# Minibinder substitutions against a Breznakia MarR family regulator

The target is a DNA-binding MarR family transcriptional regulator from Breznakia, and the sequence used may represent a single domain.

Target sequence: MSDGNRVHKLRRLMYRFKNVRRPEKGKDHMRMHDMMMLVGIQKVGNGEAVKMSQLSSYFKITAPAVSQIMRKLENQGYIERIIRDEDRRSVYVKVSDKAIKEIKMIQAHMDKTLIDMIDYLGEEDTDELIRLLDKVLDYMDKQEGVRKC

The site is largely helical, with hydrophobic residues such as Met14, Phe17, Met32 and Met110 bordered by charged ones such as Arg11, Lys18 and Glu144. The binder is an 83-residue minibinder with three helices.

Starting binder: DDDDDDENSPFNKLFRFASAYYYFKSKAKKYVKEAKKDGSKAAAYIAFLAALLMMLAAYILGVDDDDDDDDELIDEVLELVDQ

Folding the sequences together gives this model.
Amino acid sequence: MSDGNRVHKLRRLMYRFKNVRRPEKGKDHMRMHDMMMLVGIQKVGNGEAVKMSQLSSYFKITAPAVSQIMRKLENQGYIERIIRDEDRRSVYVKVSDKAIKEIKMIQAHMDKTLIDMIDYLGEEDTDELIRLLDKVLDYMDKQEGVRKC
Amino acid sequence: DDDDDDENSPFNKLFRFASAYYYFKSKAKKYVKEAKKDGSKAAAYIAFLAALLMMLAAYILGVDDDDDDDDELIDEVLELVDQ
Repeated sequence: MSDGNRVHKLRRLMYRFKNVRRPEKGKDHMRMHDMMMLVGIQKVGNGEAVKMSQLSSYFKITAPAVSQIMRKLENQGYIERIIRDEDRRSVYVKVSDKAIKEIKMIQAHMDKTLIDMIDYLGEEDTDELIRLLDKVLDYMDKQEGVRKC
Repeated sequence: DDDDDDENSPFNKLFRFASAYYYFKSKAKKYVKEAKKDGSKAAAYIAFLAALLMMLAAYILGVDDDDDDDDELIDEVLELVDQ
């Protein structure tokens, strides 16, 4: 069939995907950007409080940008500010128990979703999907100019 | 690249899926701009595939972005392909 027909089928898939109920919308859901920032904070500090300068380096963003993000996360109850006697000039932050609980719930949801999808597709179709996705990623890598060798 | 995805690091899977989401979002935005600028059908196809993978990652995570940016991107990709 022509390329136009295949593009039409792909377009219909996107409309179907857009119309699929978005998972867990609502006020109790952590947003993607916030989740990624919090996971990063937790990783940098290995569960302990982290100096904001360490976060600037880790996320490769300016100190004012880090401050702005931390204020947003604090207002949402996702981080707590910590003052340390030995370094009262620096602001330390720690991921709150509320945020940890929500992140764990997101991970449990993700794990369940993956398992449910694999069970629905079955082993053979899942393996085929993985193979085809690898091919798409290979194509995208070639388009990005990374093919020196 | 962190390959420590054992049980004492429960957030590595989330980080990797969120990273994939932003990777595909970035690619979709890039190729939408290219397709609009040049009328390139190849750029439109890449934007389309990237947007689908972005949506799949978001679906698996069960999390979205707060700023409606994704809805606008998806609509741009759909308009681009509908033409």

All structures and effects described here are computed rather than measured. Each variant is compared with the parent sequence, the best design so far, and its substitutions are carried forward only if it improves on that parent. Substitutions always refer to the binder.

## 1. Leu14Ile, Phe17His, Lys27Leu

This variant is predicted to bind about as well as the parent sequence. In helix 1, Ile14 loses contact with target Ile103 and Met110, His17 with target Leu114, and Leu27 cannot keep the salt bridge to target Glu144. New packing elsewhere, including binder Leu49 against target Tyr139 and Met140, may compensate.

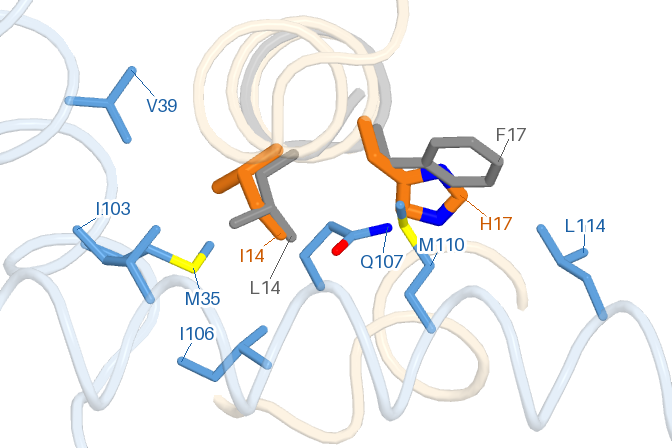
Leu14Ile and Phe17His near target Met35, Ile106, Met110 and Leu114, with old side chains gray, new ones orange and target residues blue. These views use one predicted model apiece and draw its polar contacts as dashes; the text counts only contacts that most of the models share.

## 2. Met55Ile, Leu56Ile, Asp64Asn

These substitutions leave the modelled interaction essentially alone. Both helix 2 isoleucines still rest on target Phe17, although position 55 loses target Met14. In the following loop, Asn64 gives up the backbone hydrogen bond to target Met32 at no evident net cost.

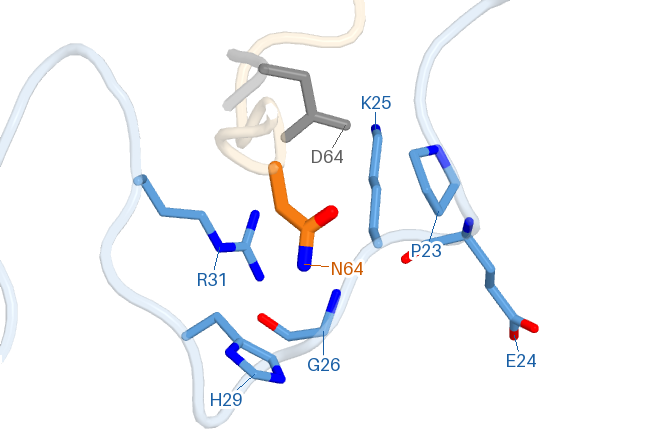
Asp64Asn near target Pro23, Lys25 and Arg31.

## 3. Ala50Ile, Asp65His, Asp82Tyr

Together, these substitutions weaken predicted binding. Ile50 gains packing on target Met140, but His65 loses the hydrogen bond to the backbone of target His33, and Tyr82 replaces a salt bridge to target Arg11 with simple packing. The polar losses may outweigh the gain, or the larger residue at 50 may fit poorly.

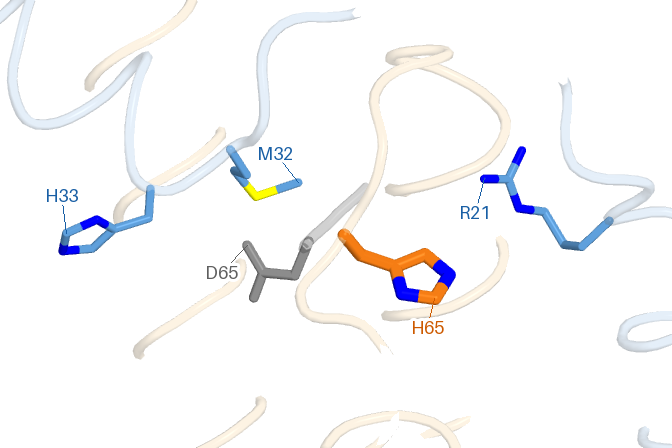
Asp65His near target Arg21, Met32 and His33.

## 4. Tyr21Met, Phe48Leu, Tyr59Glu

The predicted grip of this variant loosens. Met21 retains target Met32, but the adjacent binder Tyr22 loses its hold on target His33. The smaller Leu48 no longer reaches target Arg11, and Glu59 leaves target Thr113. Removing aromatic surface from helices 1 and 2 is a plausible cause.

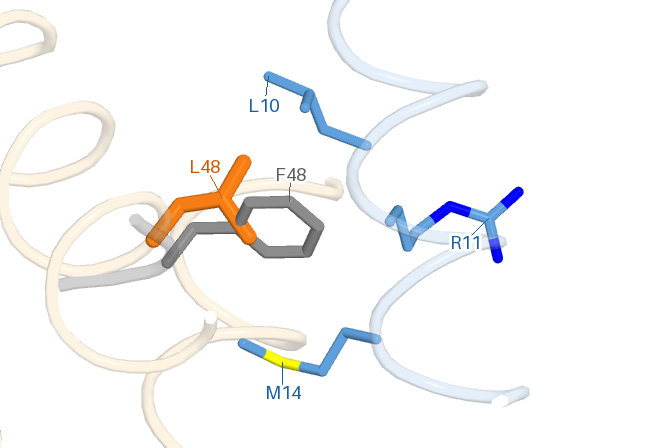
Phe48Leu beside target Leu10, Arg11 and Met14.

## 5. Pro10Gln, Asp71Trp, Ile74Gly

The predicted verdict on this variant is an equivalent binder. Gln10 exchanges packing on target Gln107 for a backbone hydrogen bond. In helix 3, Trp71 lies against target Arg21 and Arg22, which may offset the contact with target Met14 lost when position 74 becomes glycine.

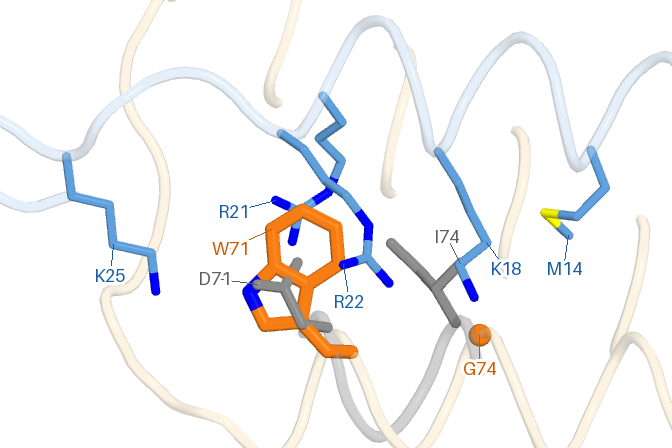
Asp71Trp and Ile74Gly near target Met14, Lys18, Arg21 and Arg22.

## 6. Lys30Arg, Ile60Ser, Asp65Tyr

This variant is a weaker predicted binder than the parent sequence. Arg30 preserves the salt bridge to target Glu144. The small, polar Ser60 only grazes target Leu114, which isoleucine covered, and Tyr65 loses the hydrogen bond to target His33. Either loss could account for the decline.

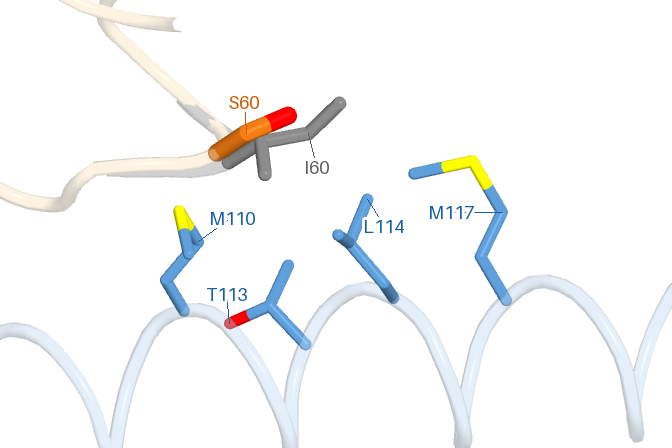
Ile60Ser near target Met110, Thr113 and Leu114.

## 7. Lys13Gln, Leu61Val, Asp64Glu

These substitutions strengthen the modelled interaction, and all three enter the parent sequence. Gln13 keeps target Met110 but drops the salt bridge to target Asp111. Val61 retains target Met32 and shifts from target Met110 to Met35, while binder Ile60 takes up Met110. The longer Glu64 keeps its backbone hydrogen bond and reaches target Pro23 and Arg31, forming a salt bridge with the arginine. Repacking and added reach may both contribute.

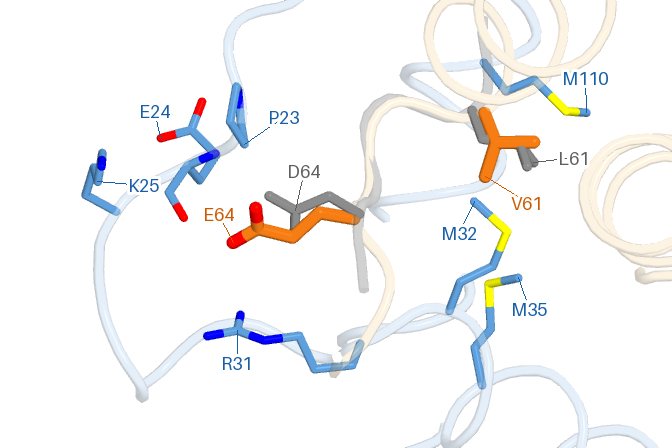
Asp64Glu and Leu61Val near target Pro23, Arg31, Met32 and Met35.

## 8. Asp5Leu, Ala42Pro, Asp82Asn

These substitutions leave predicted binding about unchanged. Neither Leu5 nor Pro42 makes a lasting target contact. Asn82 hydrogen-bonds to target Arg11, against which aspartate only packs in this parent, so a neutral polar group appears acceptable here.

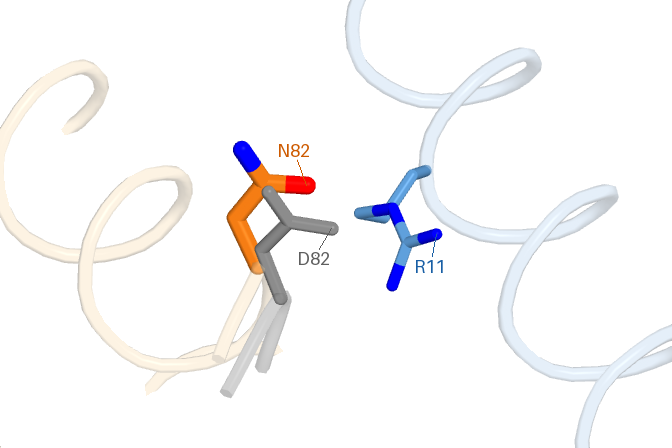
Asp82Asn beside target Arg11.

## 9. Phe11Leu, Lys30Gly, Ala43Ser

The computed grip neither tightens nor loosens appreciably. Leu11 keeps target Val39 but loses Ile103 and Lys104, Gly30 removes the salt bridge to target Glu144, and position 43 stays clear of the target. Binder Phe48 and Leu49 gain packing on target Arg11 and Tyr139, respectively, perhaps balancing the losses.

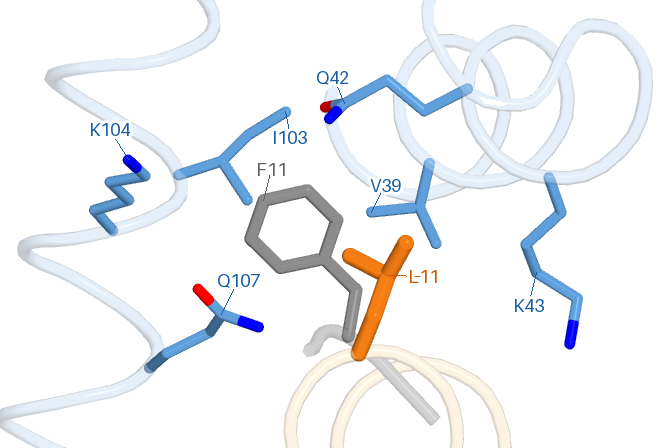
Phe11Leu near target Val39, Ile103 and Lys104.

## 10. Phe11Trp, Tyr45Ser, Leu49Tyr

The predicted verdict is an improved binder, and this variant becomes the parent sequence. Trp11 keeps target Val39 and Ile103, leaves Lys104, and adds Gln42 and Ile100. In helix 2, Ser45 gives up target Val7 and hydrogen-bonds to target Tyr139, while Tyr49 extends its packing from target Val136 to Tyr139 and Met140. The larger rings may cover these hydrophobic patches more fully. Binder Asp71 also gains a salt bridge to target Arg22, while binder Lys30 loses its bridge to target Glu144.

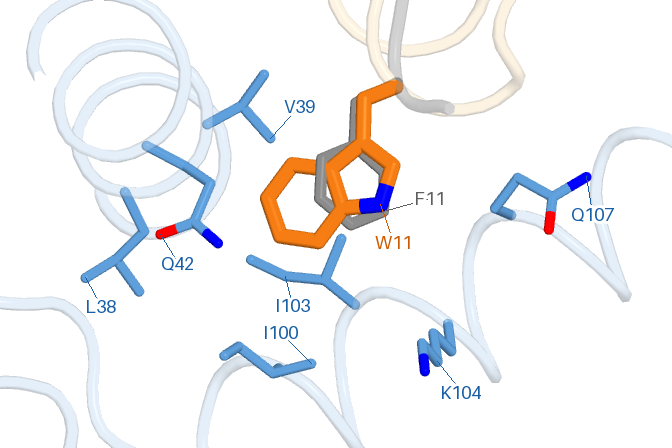
Phe11Trp near target Val39, Gln42, Ile100 and Ile103.

## 11. Trp11Phe, Lys30Arg, Ala58Ile

This variant differs little from the parent sequence in predicted binding. Phe11 trades target Gln42 and Ile100 for Lys104, position 30 remains unengaged, and Ile58 adds packing on target Met32. Unless Ile58 masks a loss, the preceding gain probably owes more to positions 45 and 49 than to tryptophan.

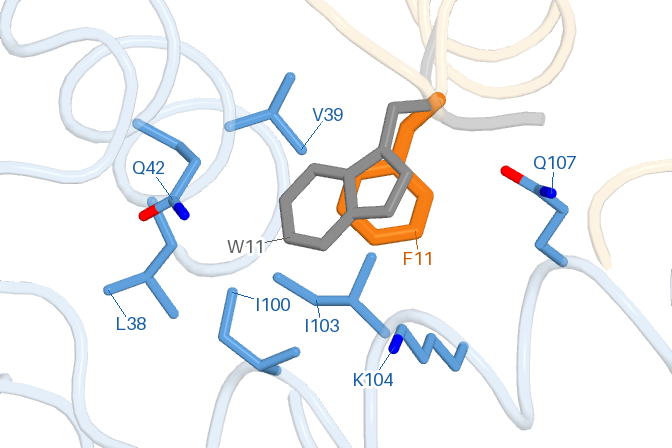
Trp11Phe near target Val39, Ile100, Ile103 and Lys104.

## 12. Phe17Tyr, Ala50Leu, Glu64Gly

These substitutions weaken the modelled interaction. Tyr17 retains target Met110 and Leu114, while Gly64 keeps its backbone hydrogen bond but loses target Pro23. Leu50 packs on target Met140, yet binder Glu34 and Ser40 release target Arg147, and binder Ser45 loses its hydrogen bond to target Tyr139. As in variant 3, bulk at position 50 may disturb the local fit.

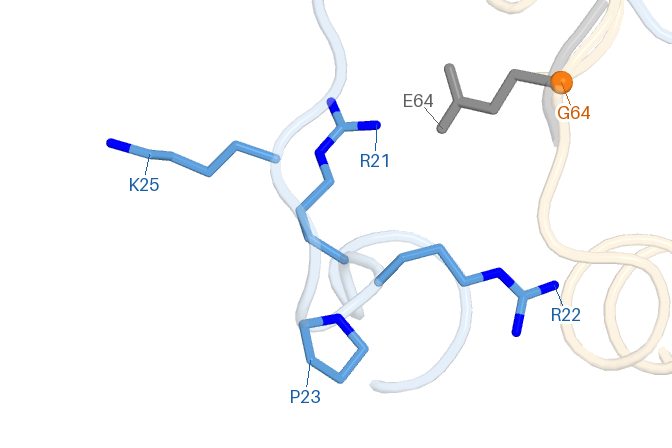
Glu64Gly near target Arg21, Arg22 and Pro23.

## 13. Ser40Gln, Ala51Lys, Tyr59Phe

This combination weakens predicted binding. Gln40 maintains the hydrogen bond to target Arg147, and Lys51 packs on target Met14. Phe59 keeps target Val20 and Thr113 but shifts from target Phe17 to Met117. The contacts offer no clear explanation, although a lysine beside hydrophobic Met14 or the missing tyrosine hydroxyl could be unfavorable.

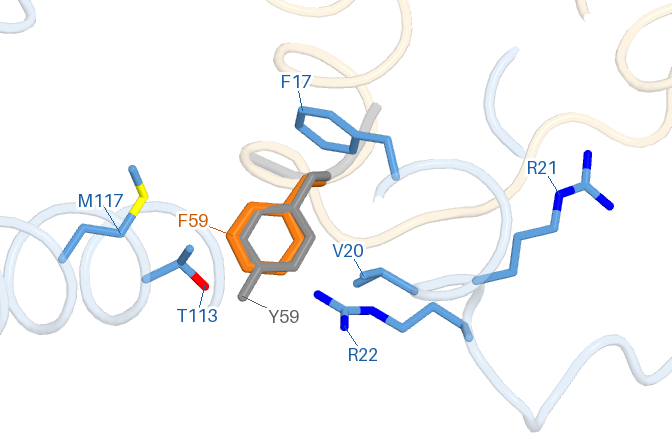
Tyr59Phe near target Phe17, Val20, Thr113 and Met117.

## 14. Tyr21Trp, Leu56Tyr, Asp71Gln

The modelled grip on the target loosens. Tyr56 retains target Phe17, while neutral Gln71 loses the salt bridges to target Arg21 and Arg22. Trp21 adds target His33 to its contact with Met32, but binder Tyr22 loses both its packing on Met32 and its hydrogen bond to the His33 backbone. That bond also disappears in variant 4, suggesting that position 21 helps seat its neighbor.

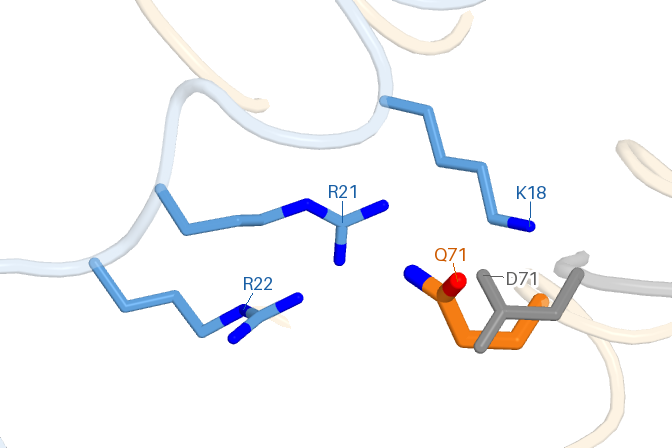
Asp71Gln near target Lys18, Arg21 and Arg22.

## 15. Pro10Ser, Glu64Gln, Val81Glu

The predicted verdict here is a comparable binder. Ser10 and Glu81 retain packing on target Gln107 and Arg11, respectively. Gln64 loses target Pro23 and the backbone bond to target Met32, but binder Asp65 hydrogen-bonds to the backbone of target His33, so the loop may have an alternative anchor.

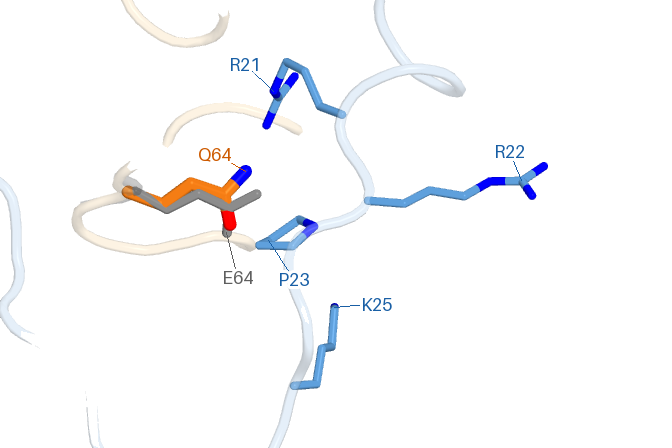
Glu64Gln near target Arg21, Arg22 and Pro23.

## 16. Phe15Leu, Asp71Glu, Val81Ile

This variant is expected to bind much like the parent sequence. Leu15 still covers target Met36 and Val39, and Ile81 still meets target Arg11. Glu71 stays on target Lys18 but loses the bridges to Arg21 and Arg22, suggesting that their loss alone does not explain variant 14.

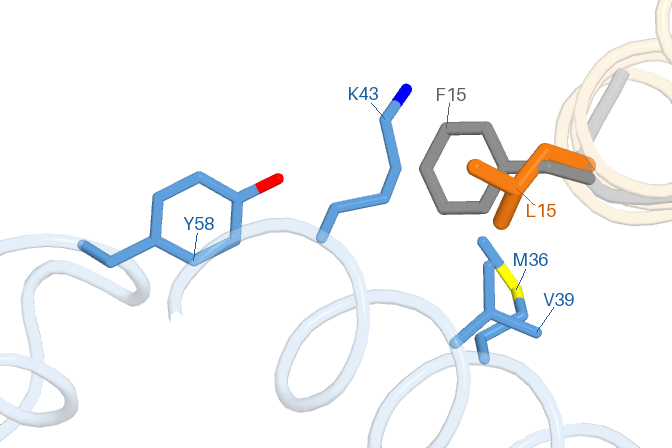
Phe15Leu beside target Met36 and Val39.

## 17. Phe17Asn, Tyr59Arg, Val81Tyr

These substitutions greatly weaken the modelled interaction. Polar Asn17 no longer packs on target Met110 and Leu114, and nearby binder Trp11 and Leu14 also lose hydrophobic contacts. Arg59 hydrogen-bonds to the backbone of target Phe17 and Val20 but brings positive charge close to target Arg22. Tyr81 makes only marginal contact with target Arg11. Lost packing combined with charge repulsion plausibly explains the large drop.

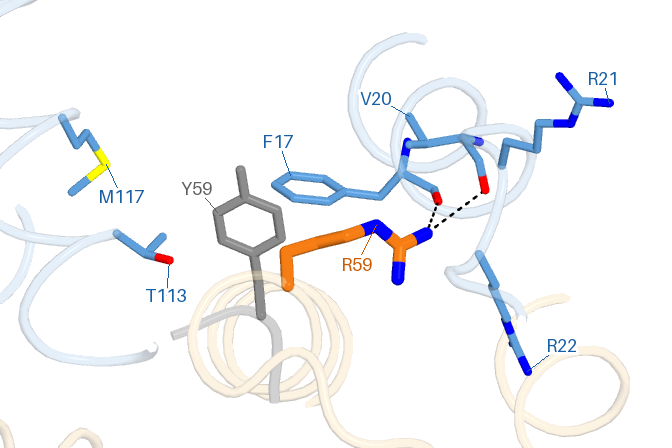
Tyr59Arg near target Phe17, Val20, Arg22 and Thr113.

## 18. Trp11Phe, Glu64Asp, Asp71Glu

These substitutions leave predicted binding essentially unchanged. Phe11 keeps the target contacts of tryptophan and adds Lys104. Asp64 loses target Pro23 and the backbone bond to target Met32 but, like binder Asp66, forms a salt bridge with target Arg31. Glu71 again loses its salt bridges with little net effect.

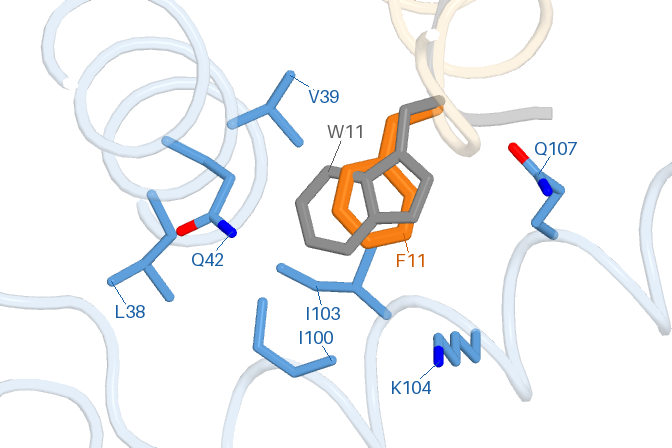
Trp11Phe near target Val39, Gln42, Ile100, Ile103 and Lys104.

## Best design and target preferences

The best design overall is variant 10, which carries Phe11Trp, Lys13Gln, Tyr45Ser, Leu49Tyr, Leu61Val and Asp64Glu. It is predicted to bind better than the starting design, and its interface is modelled with confidence.

Final binder: DDDDDDENSPWNQLFRFASAYYYFKSKAKKYVKEAKKDGSKAAASIAFYAALLMMLAAYIVGVEDDDDDDDELIDEVLELVDQ

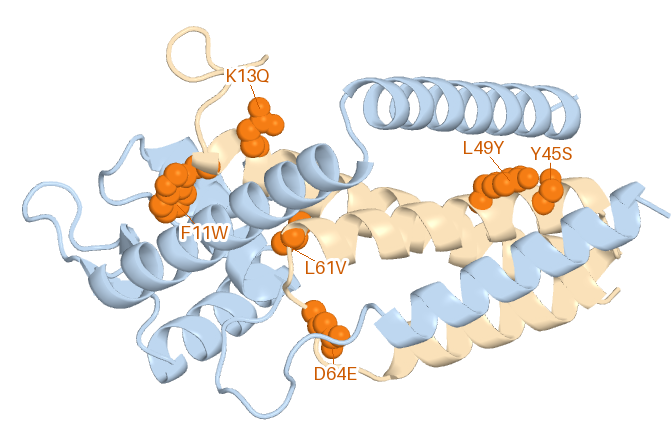
The final complex, with the target pale blue, the binder pale orange and side chains that differ from the start as orange spheres.

Because substitutions are made in groups, preferences at single positions remain inferences. The predictions favor a broad hydrophobic interface. In helix 1, binder positions 11, 14, 15 and 17 cover target Met35, Met36, Val39, Ile103, Met110 and Leu114. Tryptophan and phenylalanine both suit position 11, and leucine is tolerated at 11 and 15. Position 17 appears to favor a ring, with phenylalanine the best-supported choice and histidine tolerated. Binder Tyr21 and Tyr22 hold target Met32 and His33.

In helix 2, the predictions favor Ser45 with Tyr49 against target Tyr139 and Met140, and hydrophobic residues at 48, 52, 55 and 56 over target Met14 and Phe17. They also favor Tyr59 against target Val20 and Thr113, with aliphatic residues at 60 and 61. Acidic binder residues complement target Arg11, Lys18, Arg21, Arg22, Arg31 and Arg147, although the salt bridges tested often prove dispensable.

The predictions argue against enlarging binder Ala50, replacing Tyr21 or Tyr59, and placing bulky rings at 65, since every variant that does so fares worse. They also caution against small polar residues at 17 or 60, and against positive charge at 59, close to target Arg22.